The target was the glutaredoxin domain of rice monothiol glutaredoxin-S11: NKRLEQLVNSHPVFLFMKGTPEQPRCGFSRKVVDVLKQEGVEFGSFDILTDNDVREGMKKFSNWPTFPQLYCKGELLGGCDIVIAMHESGELKDVFKEHNIPL

The starting binder was an antibody Fv: VH: QVQLVESGGGVVRPGRSLRLSCAASGFTIGDYFMNWVRQAPGKGLEWVAYIVPEDDESYYRDSVKGRFTISRDDSKNTLYLQMNSLRTEDTAVYYCARLGPARVHPRNIGLTMAVWGLGTTVTVSS VL: DIVMTQSPLSLSVTPGEPASISCRSSQSLVHRNRDFGLDWYLQKPGHSPQLLIYLTSERASGVPDRFSGSGSGTEYTLKISRVEAEDVGVYYCMQFRGLRFTFGQGTKLEIK

Here is the predicted structure of the unmutated complex.
């Protein structure tokens, strides 16, 4: 899907979430936003509650059934549990460095 | 200790309904993907349905879609499978399983079934 | 749905000898540069299934190192370096690439 590809690639680090970074609408989305703030990375976001076509399309696009979904350079890193685990291990920072993401 | 215990199986005639329950202990069921897998007598494993954490979105194998409903009650820490319009081919042992996101490498992720219940038997016959 | 095909469907092994089970998927288990991998489950006689290998090659907690998994794309293999009596049962591969799970048909392992 060309629109979804463009959206995913609109920022080097991109988060599909419920709500906005300022007002997350679910606990899982809030946790990922908190992780990204702790990492010090800038990111784009899309509130999937505002567009059901994007919501359902991103599940098929990624073959991952839940939100949040965090992308780096167009590749899905994971949802909440995986992103938190990568943060706690230091692996998330390594992935950002590998992709030349400013921290 | 993490544990899953199924109940509600039985013998019913085709066209009837049953509701299976899966009581969870040692974890909060609403935080996890939860899953039903069945096994017909003498046959292999067959995925039936899963429900995602936090919200109630659910996914079904085609042969049960529209007839079965997976759900949970967070206050009772219990997963359910409502089975309507039962057919003889629905005869099976039904297992509850907890799904876990798994990752080995950033590009190597999936969902895996590390915790299984003991199963409950459903027999649909005339 | 992605069809998982196991071979052989049955094997009989002398204790201490190796065993190998293959699983082929009808489509690649890699999607947009992400490898969903493949799980292996063992169902011992009279028991619930148990996880052996996840994400192609990772042993689950408590699984002996004589079990190993490998593969990529559409071809996957479970190997047991030295079969023991406790390894008897039915082995299933499983995938989760397409938002839906599918299992292989199972491979029954017996002791000669």

The site centred on the target's loop from N63 to T66. Around it lay F28, basic R55 and K59, hydrophobic I82, M86 and V95, and acidic E75, E91 and E98.

Antibody residues carry H: or L: for the heavy or light chain, target residues have no prefix, and numbering is sequential along each chain. Every structure and verdict here came from computation, not experiment. Each trial made one swap in the working design, the best so far.

## Trial 1: H:P106R

In CDR-H3, H:P106 rested against V95. With arginine there, predicted binding was stronger, and the swap was kept. The new side chain retained V95 and formed a salt bridge with E98, so reaching that acid probably helped.

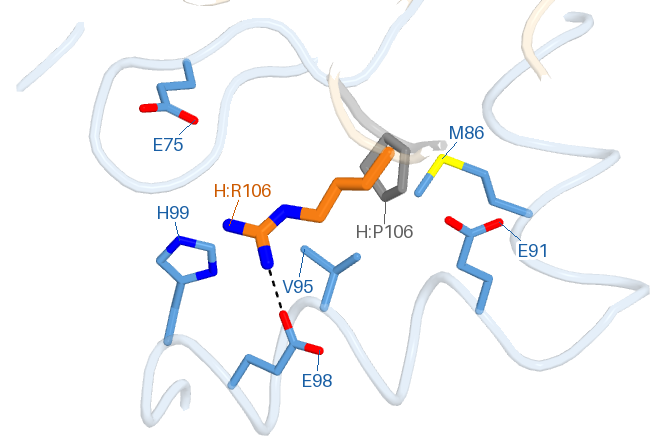
H:P106R near E91, V95 and E98, with the old side chain gray, the new one orange and target residues blue. Here and below, any dashes link polar atoms that lie close in one sampled model; the text counts only contacts that most of the models share.

## Trial 2: H:P53V

H:P53, in CDR-H2, lay against F28. Valine ranked lower and was dropped. It still met F28, but H:V52 lost T66 and H:F33 lost P65, suggesting that proline's rigid ring helped position nearby residues.

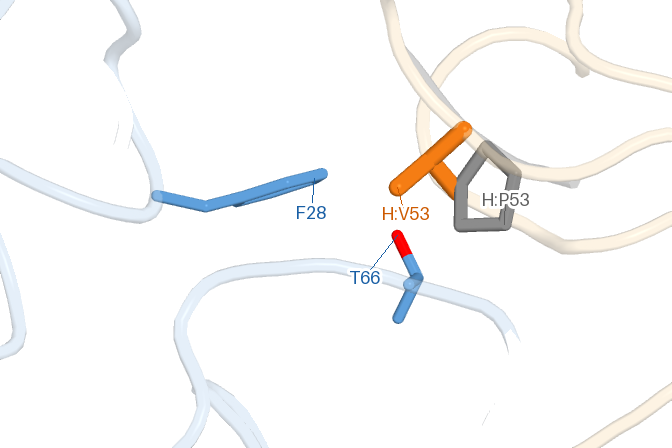
H:P53V with target F28 and T66.

## Trial 3: L:H31T

In CDR-L1, L:H31 touched S62 and hydrogen-bonded to N63 and the F61 backbone. The modelled interface deteriorated with threonine. It only grazed N63, probably being too short to replace histidine's bonds.

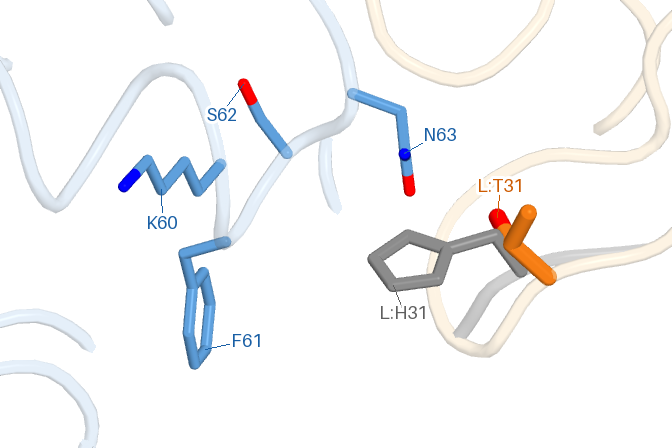
L:H31T beside target K60 through N63.

## Trial 4: H:E54W

H:E54, in CDR-H2, contacted F28. Tryptophan ranked about the same, so glutamate stayed. The indole also met F28, apparently with no net advantage from pairing aromatic rings.

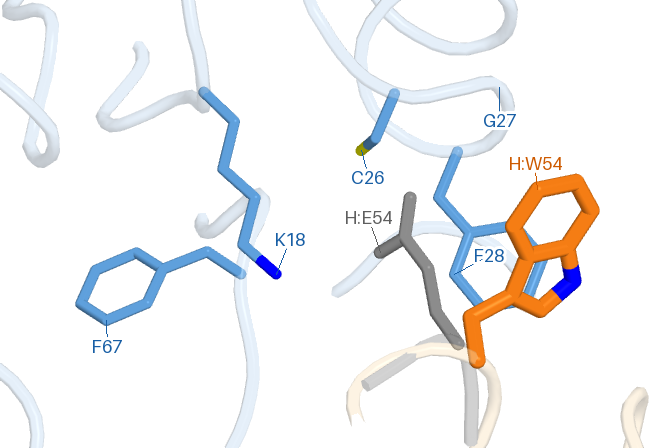
H:E54W near target C26, G27 and F28.

## Trial 5: H:Y50V

The ring of H:Y50, in CDR-H2, sat against P65. Valine made predicted binding far weaker. It had no stable target contact, the pose shifted, and H:F33 lost P65 and T66. The large ring likely helped seat the antibody on the central loop.

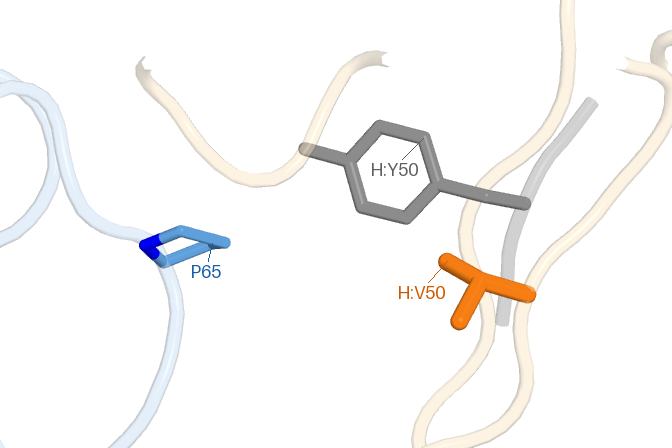
H:Y50V with target P65.

## Trial 6: H:V52E

Nearby, H:V52 touched P65 and T66. The calculation strongly disfavored glutamate. It retained only T66, while H:Y50 lost P65 and H:E57 lost its salt bridge to K59. A carboxylate probably suited this close, largely nonpolar packing poorly.

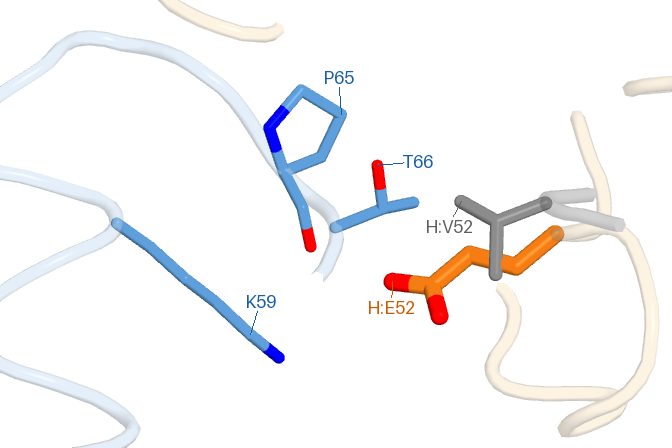
H:V52E among target K59, P65 and T66.

## Trial 7: L:R97L

L:R97, in CDR-L3, only brushed N63. Leucine ranked higher and joined the working design. It settled against N63, and the L:F96 backbone gained a hydrogen bond to that residue. The shorter, uncharged side chain may have let the loop fit more closely.

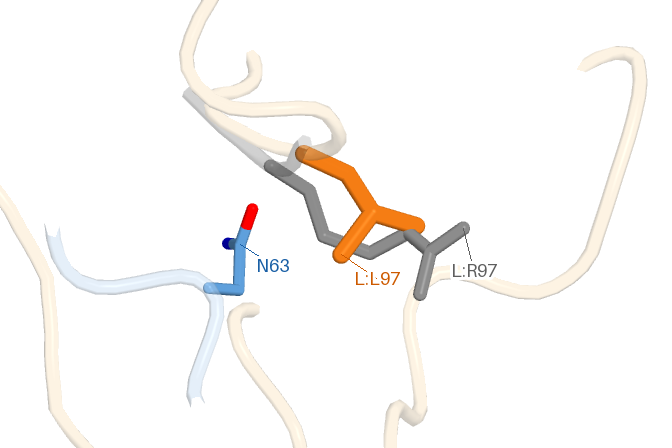
L:R97L beside target N63.

## Trial 8: H:G30R

H:G30, in CDR-H1, had no lasting contact with the target. Arginine left the ranking essentially unchanged and was not kept. It found no partner either, presumably lying too far away.

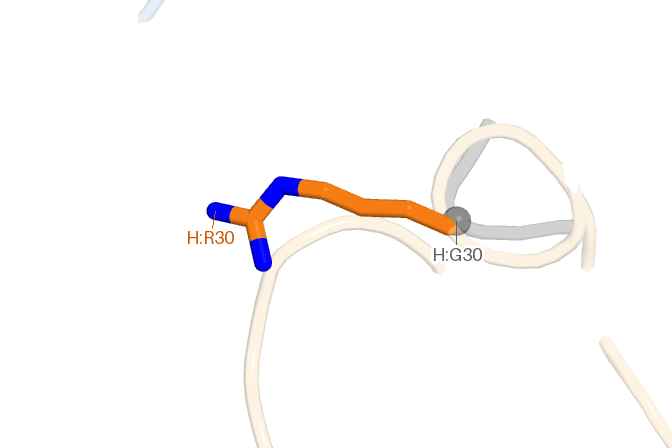
H:G30R, with no target residue close enough to draw.

## Trial 9: L:G98Y

In CDR-L3, L:G98 hydrogen-bonded to N63 through its backbone. Tyrosine was inferior by the score. That bond survived, while CDR-H3 contacts rearranged and H:P101 lost W64. The cost may have been indirect, since the local contact did not explain it.

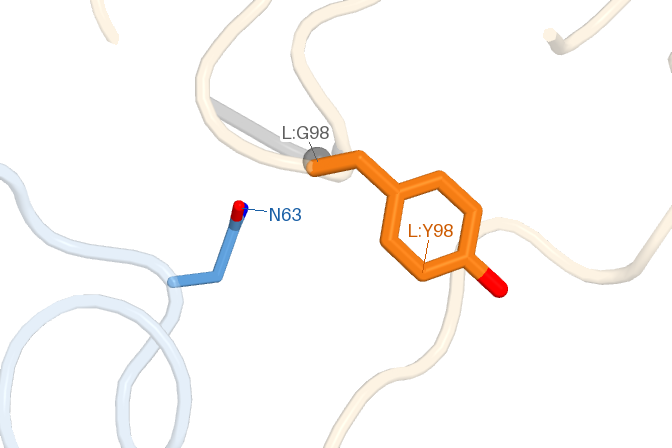
L:G98Y beside target N63.

## Trial 10: H:I109H

H:I109, in CDR-H3, nestled against W64, L76 and I82. Predicted binding was similar with histidine, and isoleucine stayed. Histidine kept W64 and L76 but exchanged I82 for L77, hydrogen-bonding to its backbone, in what seemed an even trade.

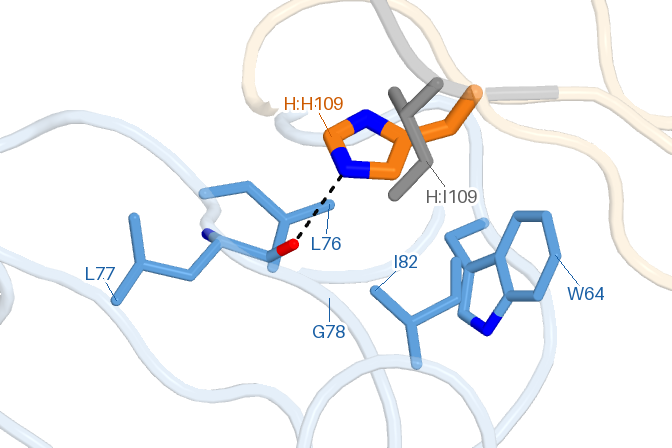
H:I109H among target W64, L76, L77 and I82.

## Trial 11: L:R32L

L:R32, in CDR-L1, formed a salt bridge with E5 and leaned on F61. Leucine ranked slightly lower. It preserved the F61 contact but could not pair with E5, which plausibly explained the small cost.

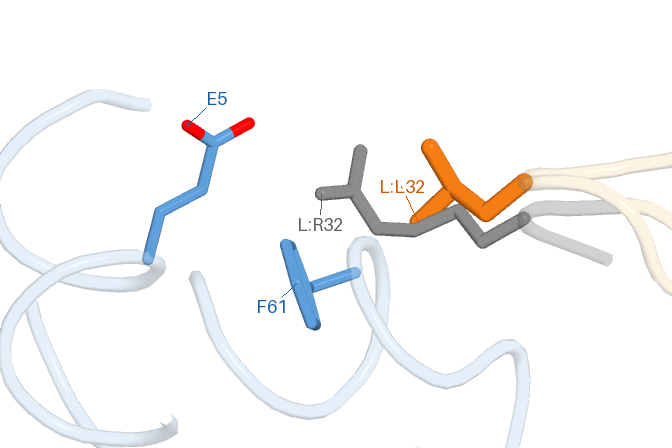
L:R32L with target E5 and F61.

## Trial 12: L:R34V

In the same loop, L:R34 hydrogen-bonded to the L76 backbone. The modelled interface improved with valine, which was carried forward. Valine hardly reached L76, but H:R107 regained its E75 salt bridge, H:Y59 bonded to the P65 backbone, and H:P101 met D81. The benefit probably came from these adjustments elsewhere.

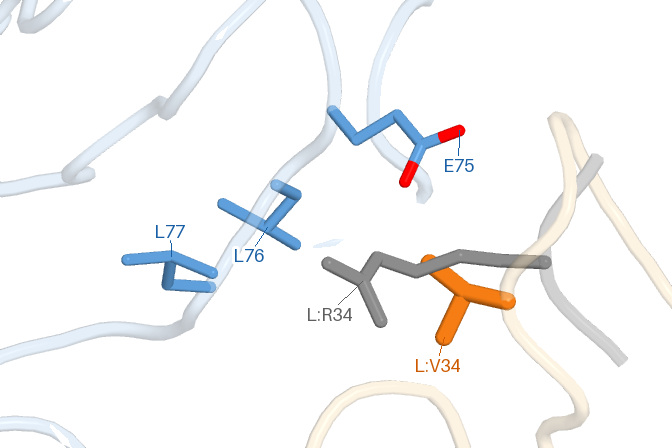
L:R34V near target E75, L76 and L77.

## Trial 13: H:A102I

H:A102, in CDR-H3, made glancing contact with I82. Isoleucine scored about level and was set aside. Its contact was just as marginal, so the added bulk apparently found nothing to fill.

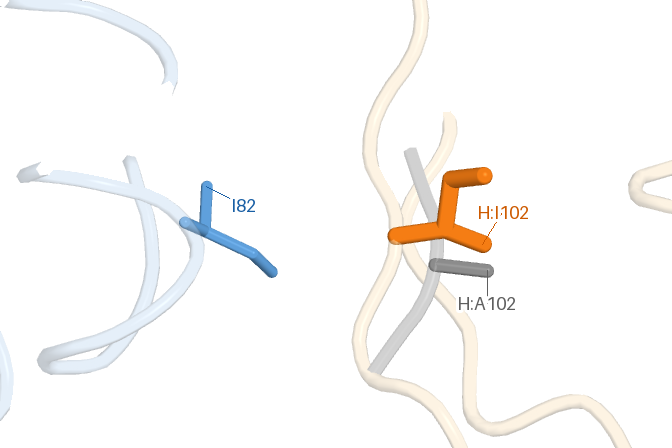
H:A102I beside target I82.

## Trial 14: L:G98H

L:G98, still bonded through its backbone to N63, was now swapped for histidine. The calculation had no clear preference, and glycine remained. The bond persisted, as it had with tyrosine, so this position did not strictly require glycine. Why the two rings fared differently was unclear, and the working design had changed in between.

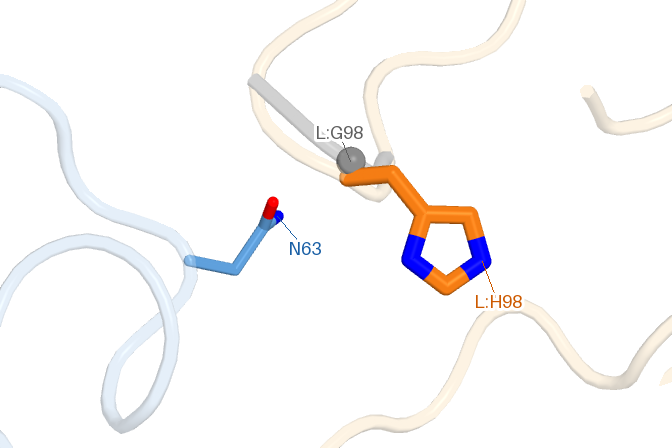
L:G98H with target N63.

## Trial 15: H:L111I

H:L111, in CDR-H3, lay against W64 and P65. Isoleucine made no appreciable difference to predicted binding and was not adopted. It touched the same residues, suggesting that either branching pattern could cover this nonpolar surface.

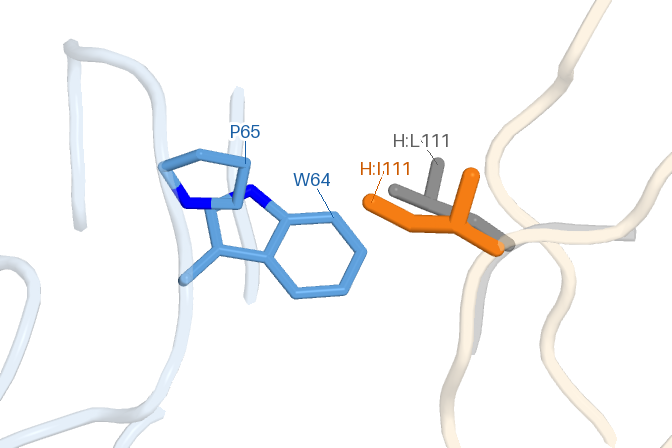
H:L111I with target W64 and P65.

## Trial 16: L:F96Y

In CDR-L3, L:F96 contacted P65 while its backbone bonded to N63. Tyrosine ranked alongside the working design, which stayed unchanged. Both interactions remained, and the extra hydroxyl seemed to add little.

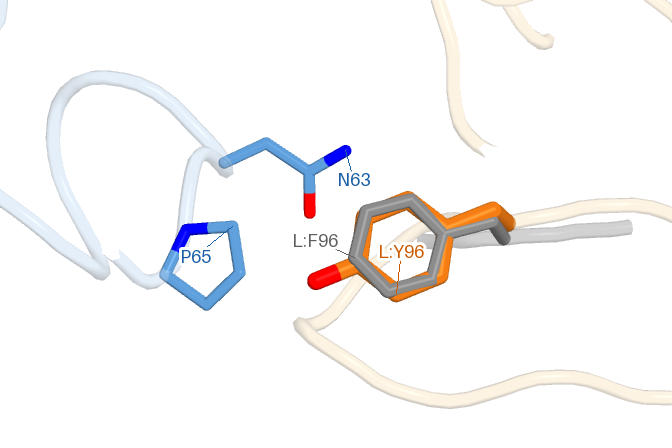
L:F96Y near target N63 and P65.

## Trial 17: H:R106Y

H:R106 touched V95 and paired with E98. Tyrosine was about equal by the score, so arginine stayed. Tyrosine contacted L77, V95 and H99, hydrogen-bonded to E98, and bonded through its backbone to E91. Reaching E98 with a polar group may therefore have mattered more than carrying a charge.

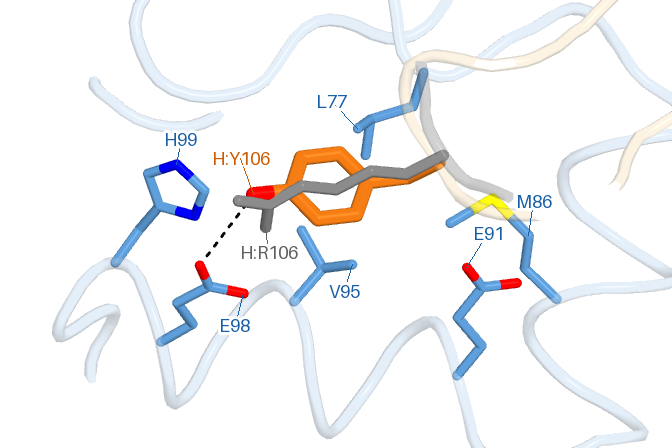
H:R106Y among target L77, E91, V95, E98 and H99.

## What the predictions favored

The best design combined H:P106R, L:R97L and L:R34V, and ranked far higher than the start: VH: QVQLVESGGGVVRPGRSLRLSCAASGFTIGDYFMNWVRQAPGKGLEWVAYIVPEDDESYYRDSVKGRFTISRDDSKNTLYLQMNSLRTEDTAVYYCARLGPARVHRRNIGLTMAVWGLGTTVTVSS VL: DIVMTQSPLSLSVTPGEPASISCRSSQSLVHRNVDFGLDWYLQKPGHSPQLLIYLTSERASGVPDRFSGSGSGTEYTLKISRVEAEDVGVYYCMQFLGLRFTFGQGTKLEIK

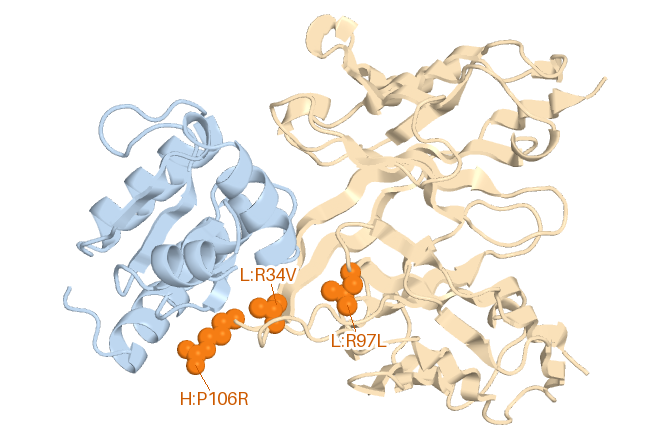
The final complex, with the target pale blue, the binder pale orange and the side chains changed from the start as orange spheres.

This confidently modelled interface was built around target N63 to T66. The predictions most clearly favored keeping an aromatic ring at H:50 and a compact nonpolar residue at H:52, facing P65 and T66. They also preferred proline at H:53 against F28, hydrogen-bonding histidine at L:31 and, mildly, arginine at L:32 for E5.

Predicted gains came from a long side chain with a polar tip at H:106, reaching V95 and E98, and from smaller nonpolar residues replacing arginine at L:34 and L:97. H:109, H:111 and L:96 covered the W64 and P65 surface and tolerated the similarly sized replacements tried.

The calculations argued against shrinking H:50, placing an acid at H:52, shortening L:31 or putting tyrosine at L:98. Extra bulk at H:30, H:54 or H:102 brought no predicted benefit.